Substitutions in a nanobody designed against a VRR-NUC domain protein

The target is a VRR-NUC domain protein: MNLAKIPADIPVFGDVNFRGKCPLETPEQISFLTLLRREFPDLAEIAVHIRNEGKRSKRQGAQQKAEGMNTGASDIVIPCEPPILIELKRRDHTLSSTSNEQLKYLINAQKLGAFACYALGAVGAMEAVRVWHTTKTAR

The starting nanobody, numbered sequentially like the target, is: QVQLVETGGGLVQPGGSLRLSCTASGFSIRNRVMTWYRQAPGKQRELVAVILPNPDNANYTDSVRGRFTISRDNTKNMVYLQMNSLKPEDTAVYYCNVEGIDSWGQGTQVTVSS

Structure prediction before any mutation:
Amino acid sequence: MNLAKIPADIPVFGDVNFRGKCPLETPEQISFLTLLRREFPDLAEIAVHIRNEGKRSKRQGAQQKAEGMNTGASDIVIPCEPPILIELKRRDHTLSSTSNEQLKYLINAQKLGAFACYALGAVGAMEAVRVWHTTKTAR
Amino acid sequence: QVQLVETGGGLVQPGGSLRLSCTASGFSIRNRVMTWYRQAPGKQRELVAVILPNPDNANYTDSVRGRFTISRDNTKNMVYLQMNSLKPEDTAVYYCNVEGIDSWGQGTQVTVSS
């Protein structure tokens, strides 16, 4: 994905210089949830994986939006304080993409006080949660 | 390649001040969480301060809160640590670090002694 398009205020967790073979995003999500249960079990109990992917007609997409479904919602939502919103990408970010809808969602959520970020792999996602934990009281 | 160079350490009396600088090269600190750590002789490295890409979002370990201030300048690719009201317990080698990249500089020695 193109890191230069991400606003400076949006964090990107993980090794942006890593290149090579790495898991797809779904295995990384599973790994992240396993690691999260080990280190932050209370957060893991409330973590939600949002499946906005799938084959949709133009009509189905319009109906879902009218019913309050936001396109581009983050892959992982943890409704803690502040909320954690993670767009999980592959460890090698050049093998992943980000849509304008995903980016707009993270920007808007951050403006409303959420901890909104991109994370490269499960390790990147765990780093995001640890930084959240370290910084949540700094308001 | 990726380099972090810490400067600004020295010998100072208790109650004194120092300003540490971290110059990053080989990557942009933009979008990155930046951190200061310190390590005293015979002790584990400990977190001192962290700053998010939004510079208004920072936090500190309890022992330095109110005395130390972390800041960043993305255009210069630099991170700073202003250290006020220094105590002998602050004596350590100070390192800056970038989240997600395992690269460390040599650090800068801070010694607080009468």

All structures and effects described here come from computation, not from experiment.

Is the F27L variant an improvement or a regression over the starting nanobody? A predicted regression. In CDR1, F27 makes no steady contact with the target, and leucine only grazes target N17. These contacts do not explain the loss, and the starting design remains the current lead.

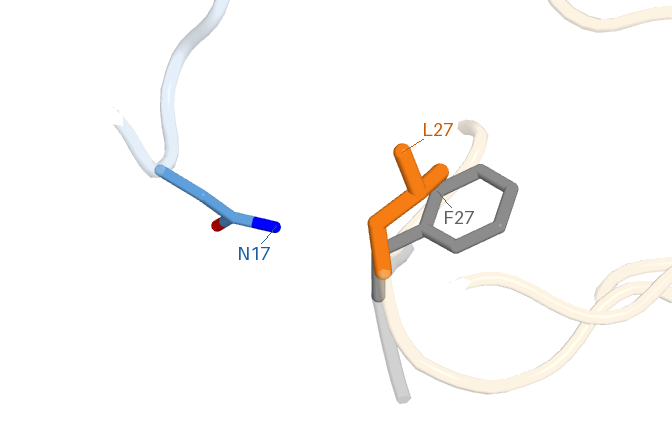
F27L near target N17, with the old side chain gray, the new one orange and target residues blue. Throughout, dashed lines are the polar contacts of just the one model drawn; the text goes by what most predictions agree on, which may be fewer bonds.

Could N59T boost affinity for the target? Yes, it is predicted to. This CDR2 position gives up a hydrogen bond to the backbone of target T134, but threonine stays against target T135 and A138 and adds R139. Elsewhere, binder R65 gains a hydrogen bond to the A138 backbone, while binder L52 eases away from T135. The compact, branched side chain may fit this surface better. N59T joins the current lead.

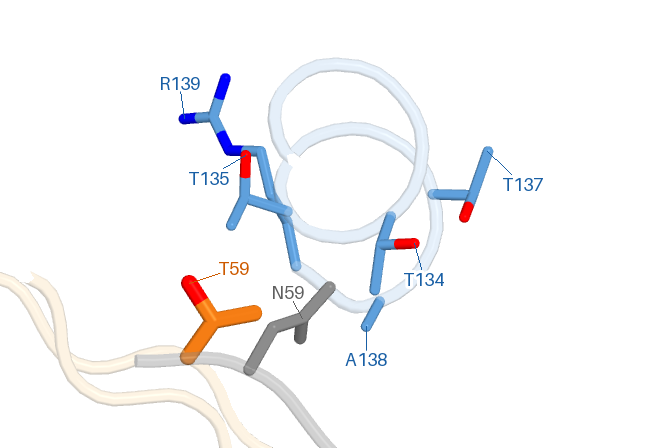
N59T beside target T134, T135, A138 and R139.

Does the N31K variant bind more or less avidly than the current lead? Far less avidly, by prediction. N31 in CDR1 hydrogen-bonds to the target backbone at P7, A8 and I10, and pairs its own backbone with target V12. With lysine, no reliable binding arrangement emerges. A long, flexible amine probably cannot reproduce the short amide's bonds to this loop.

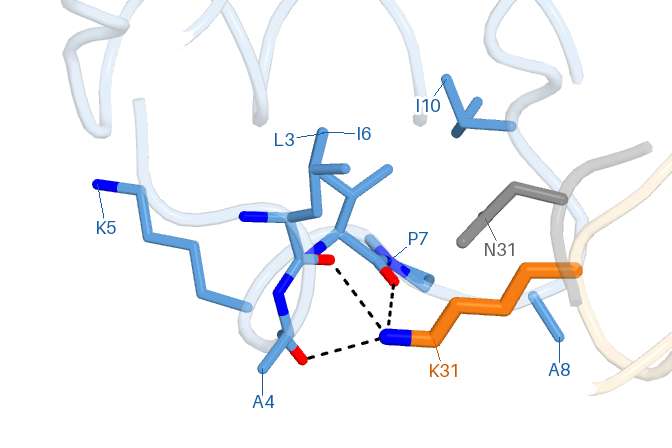
N31K beside target residues L3 to A8 and I10.

In which direction does P53F push binding? Sharply downward, in the model. P53 in CDR2 rests against D9 and P11 in the same target loop, and the phenylalanine variant cannot be placed with confidence. The aromatic ring may be too large, or CDR2 may need proline's rigidity.

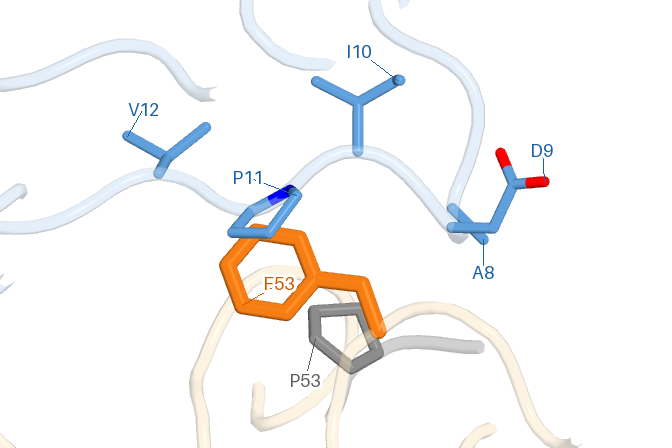
P53F laid onto the earlier design's pose, beside target A8 to V12.

Are L52M and T59N together an improvement or a regression? A computed regression. In CDR2, methionine leans on F115 in a target strand, which leucine only brushed. Asparagine at 59 keeps target A138 but loses T135 and R139. Undoing the earlier gain at 59 plausibly contributes, though methionine's own effect is unknown.

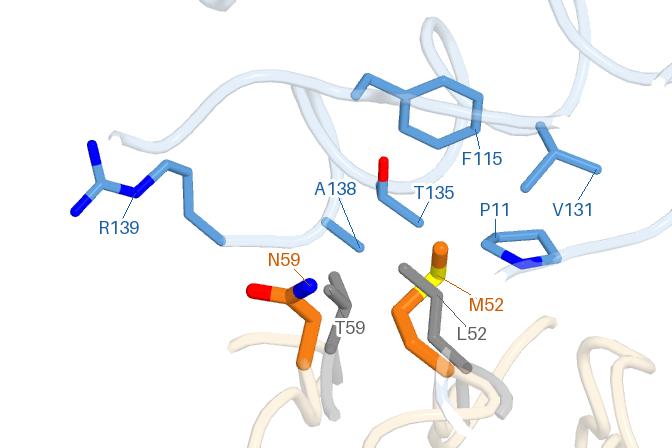
L52M and T59N near target F115, T135, A138 and R139.

Could P53E strengthen binding? No, it is predicted to weaken it greatly. Proline's fit against target D9 and P11 gives way to an uncertain placement. Glutamate removes the rigid ring and brings a negative charge toward acidic D9, and either could hurt.

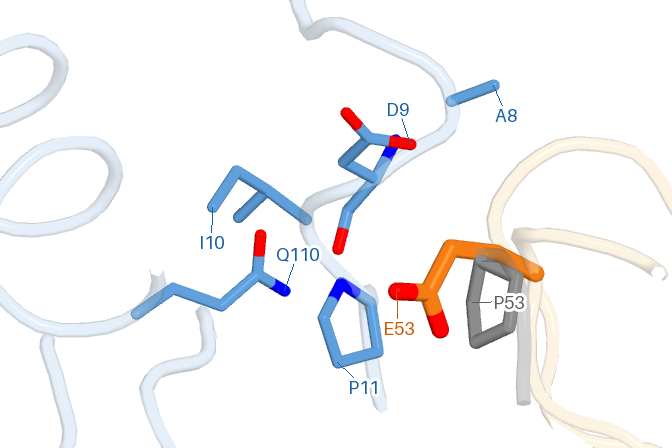
P53E near target A8 to P11 and Q110.

Does the variant with N31R and R32Q bind more or less avidly? About equally, according to the model, but in a shifted pose. Arginine at 31 abandons asparagine's hydrogen bonds and lies against target L3. Glutamine at 32 keeps arginine's bond to the target G14 backbone and also bonds to and touches V16. Binder F27 and S28 pick up target N17 and binder V50 meets target V131, while binder R30 loses its hold. The new contacts apparently offset the lost ones, and the current lead stands.

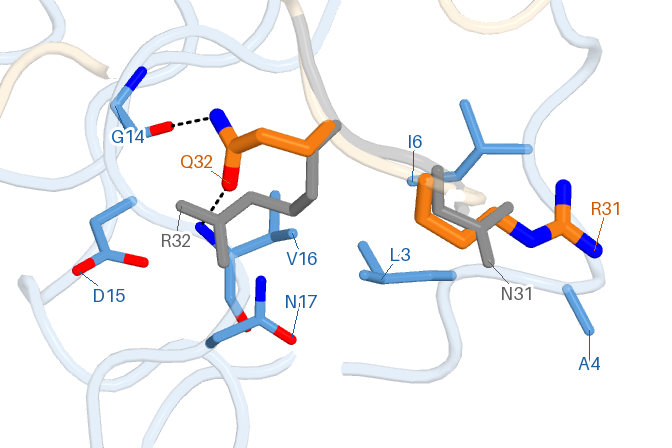
N31R and R32Q near target L3, G14, V16 and N17, with the old binder laid onto the new pose.

Which way does E99V move binding? Upward, as predicted by the model. In CDR3, glutamate lies against target F13 and V131, and in the starting design it sits close to the like-charged target E127. Valine touches all of them. A small hydrocarbon side chain probably suits this largely hydrophobic patch and avoids repelling E127. E99V is carried forward.

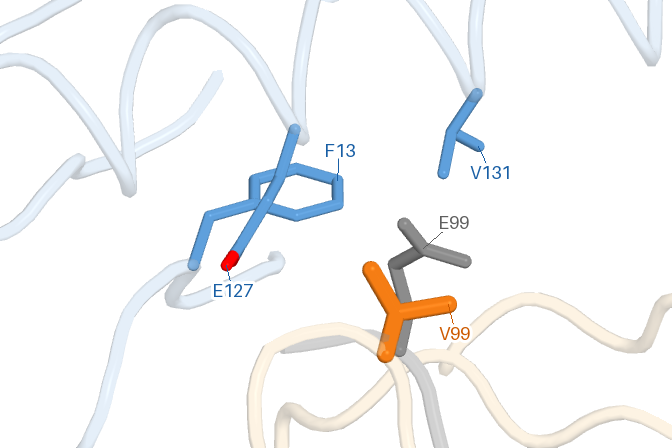
E99V among target F13, E127 and V131.

Is R30V an improvement or a regression? Neither; its predicted binding is on par with the current lead. Arginine in CDR1 hydrogen-bonds to the target backbone at L3 and I6 and touches A8, whereas valine keeps only the A8 contact. Those bonds seem to add little, perhaps because water competes for them. R30 stays.

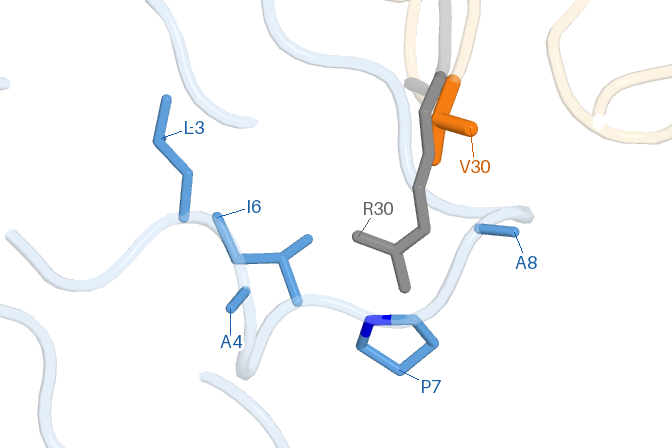
R30V near target L3, I6 and A8.

Could F27L and R32L together raise affinity? Yes, a gain is expected. Binder F27 only skims target N17, and R32 hydrogen-bonds to the target backbone at V12 and G14. Both leucines instead settle against target V16, suggesting that covering this hydrophobic side chain outweighs the lost bonds. F27L alone hurt the starting design, so R32L or the pairing may be responsible, but R32L is not tested alone. Both enter the current lead.

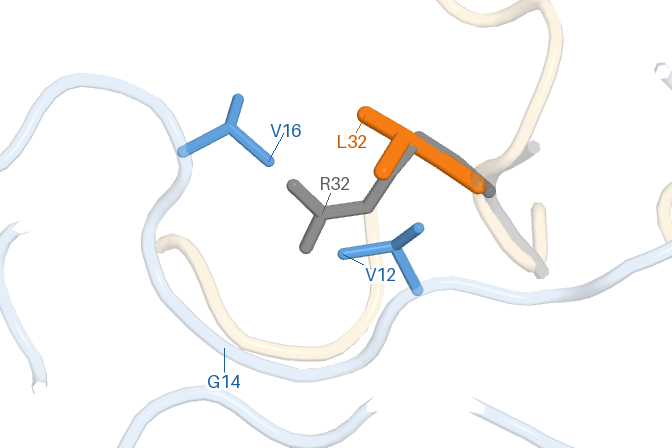
R32L beside target V12, G14 and V16.

Does the variant with L52S and V99K bind more or less avidly? The prediction is far less avidly, with no dependable placement. Serine replaces a leucine lightly touching target F115, V131 and T135, and lysine replaces the valine seated on target F13, E127 and V131. Both put polar groups by a mostly hydrophobic surface, and their effects cannot be separated. Any attraction between lysine and E127 does not rescue the pair.

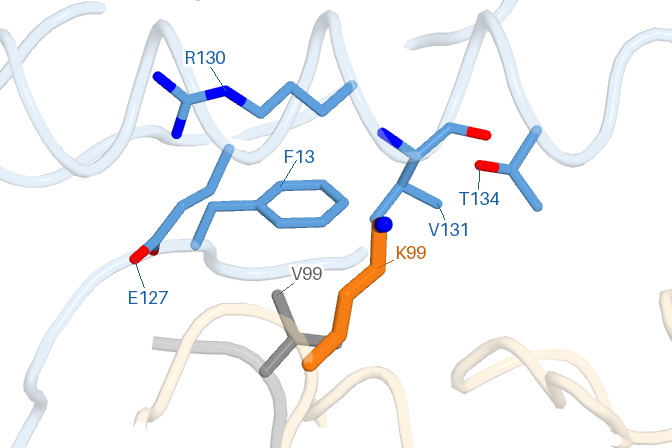
V99K laid onto the earlier design's pose, near target F13, E127 and V131.

In which direction does V33Y push binding? Steeply downward, by computation. V33 in CDR1 sits against target F13, and with tyrosine the model finds no convincing complex. There is probably too little room for another aromatic ring here.

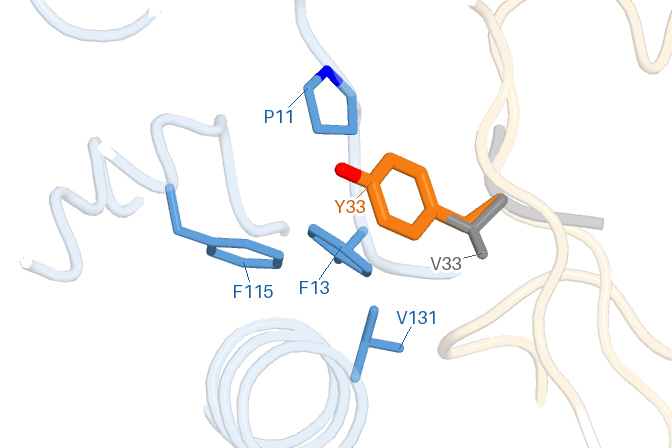
V33Y among target P11, F13, F115 and V131.

Is P53T an improvement or a regression? A modelled regression. Threonine preserves proline's contacts with target D9 and P11 and even adds a hydrogen bond to the D9 backbone, so the contacts do not account for the drop. It fares better than the larger phenylalanine and glutamate did, suggesting that small size helps and that proline's rigidity adds something more.

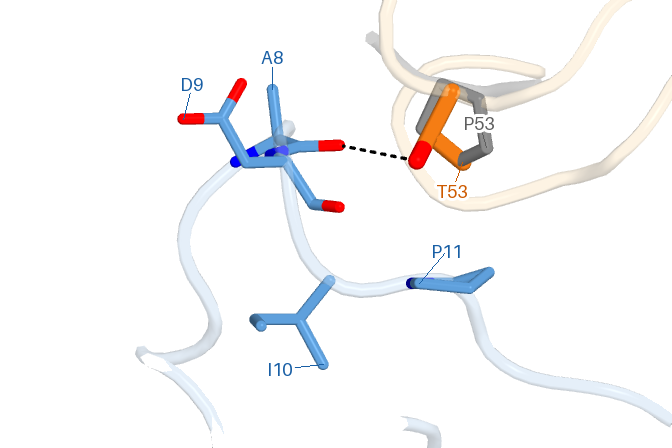
P53T beside target A8 to P11.

Could V50N boost affinity? No, a large loss is predicted. V50 in CDR2 only brushes T134 and T135 on a target helix, and asparagine brushes T134 alone. So small a change in contact hardly explains the result. Valine may support the nanobody's own structure, or the amide may lack hydrogen-bond partners.

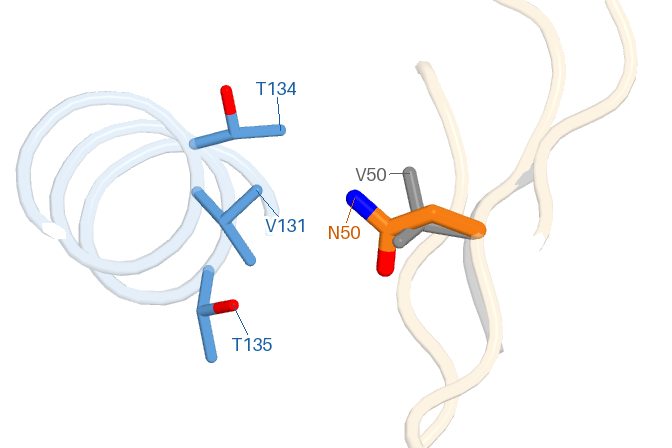
V50N near target V131, T134 and T135.

Does the variant with N31K and V50G bind more or less avidly? Much less avidly, in a prediction that yields no trustworthy pose. Lysine displaces the asparagine bonded to the target backbone at P7, I10 and V12, and glycine removes the side chain near target T134 and T135. N31K alone was similarly damaging earlier, so glycine's share is unclear.

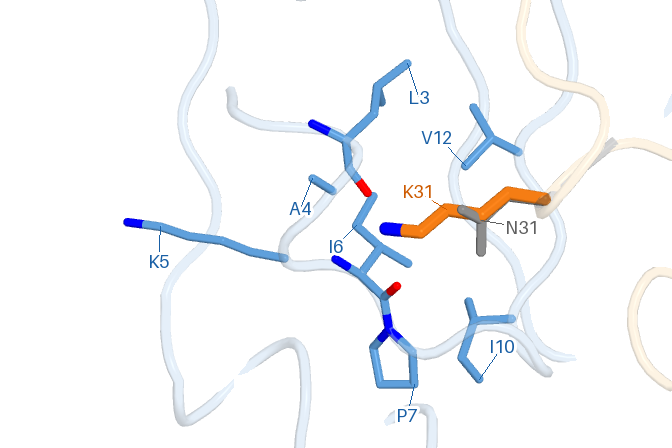
N31K laid onto the earlier design's pose, near target P7, I10 and V12.

Where do P53H and G100K together take binding? Far downward, by prediction, leaving the placement unresolved. Histidine replaces the proline against target D9 and P11, and lysine replaces a CDR3 glycine lightly touching target G14, D15 and E127. The result fits the other losses at 53, but lysine could also crowd the interface despite the acidic neighbors.

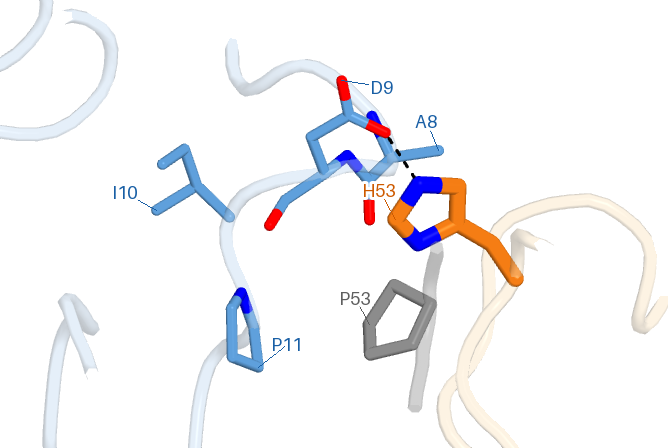
P53H beside target A8 to P11.

Is V99Y an improvement or a regression? A large predicted regression. Tyrosine touches target F13, E127 and V131 just as valine does, but contacts change elsewhere. Binder G26, R30 and N31 lose interactions with target N17, L3 and V12 respectively, while binder V2, L27 and N31 gain others with target N17, L3 and I6. The bulky ring may be nudging CDR1 out of its preferred fit.

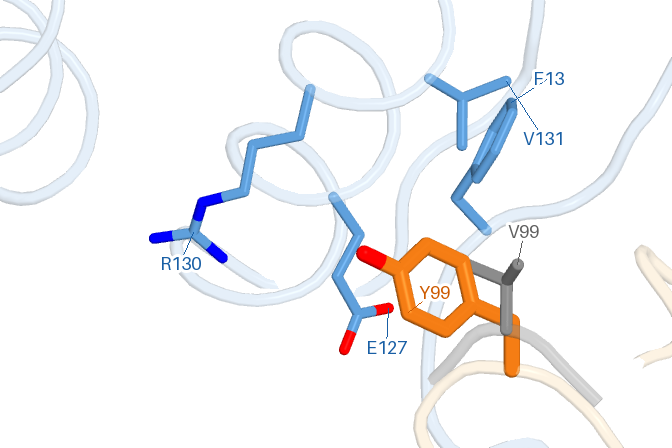
V99Y among target F13, E127, R130 and V131.

The best design overall carries F27L, R32L, N59T and E99V. It is predicted to bind far better than the starting nanobody, with a confidently modelled interface.

Its sequence is: QVQLVETGGGLVQPGGSLRLSCTASGLSIRNLVMTWYRQAPGKQRELVAVILPNPDNATYTDSVRGRFTISRDNTKNMVYLQMNSLKPEDTAVYYCNVVGIDSWGQGTQVTVSS

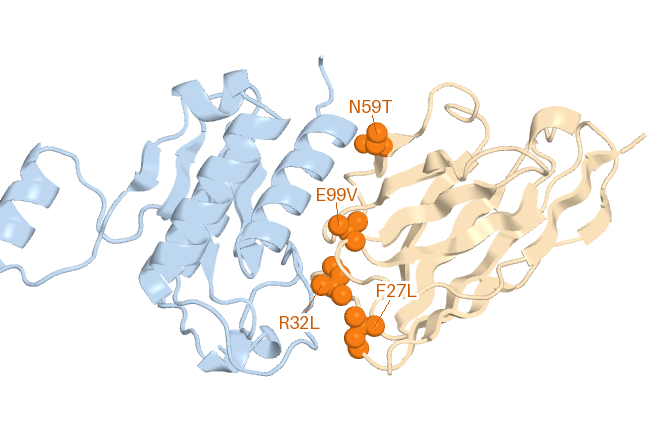
The final complex, with the target pale blue, the binder pale orange and the side chains that differ from the start as orange spheres.

What does this target want from a binder? The predictions favor a close fit along the target loop from I6 to N17. Binder N31 supplies a short amide for backbone hydrogen bonds, and P53 a small, rigid ring against target D9 and P11. Modest hydrophobic side chains do well nearby: binder L27 and L32 together on target V16, V33 on target F13, and V99 between target F13 and V131. Toward the target helix, threonine is preferred to asparagine at binder position 59, and valine to asparagine at 50. Binder position 30 tolerates either arginine or valine.

The predictions argue against tyrosine at binder positions 33 and 99, glutamate at 99, lysine at 31 and every replacement tried for P53. Losing N31 is tolerated only when arginine arrives with R32Q and the pose shifts. Overall, a snug fit appears to matter more here than extra bulk or an added hydrogen bond.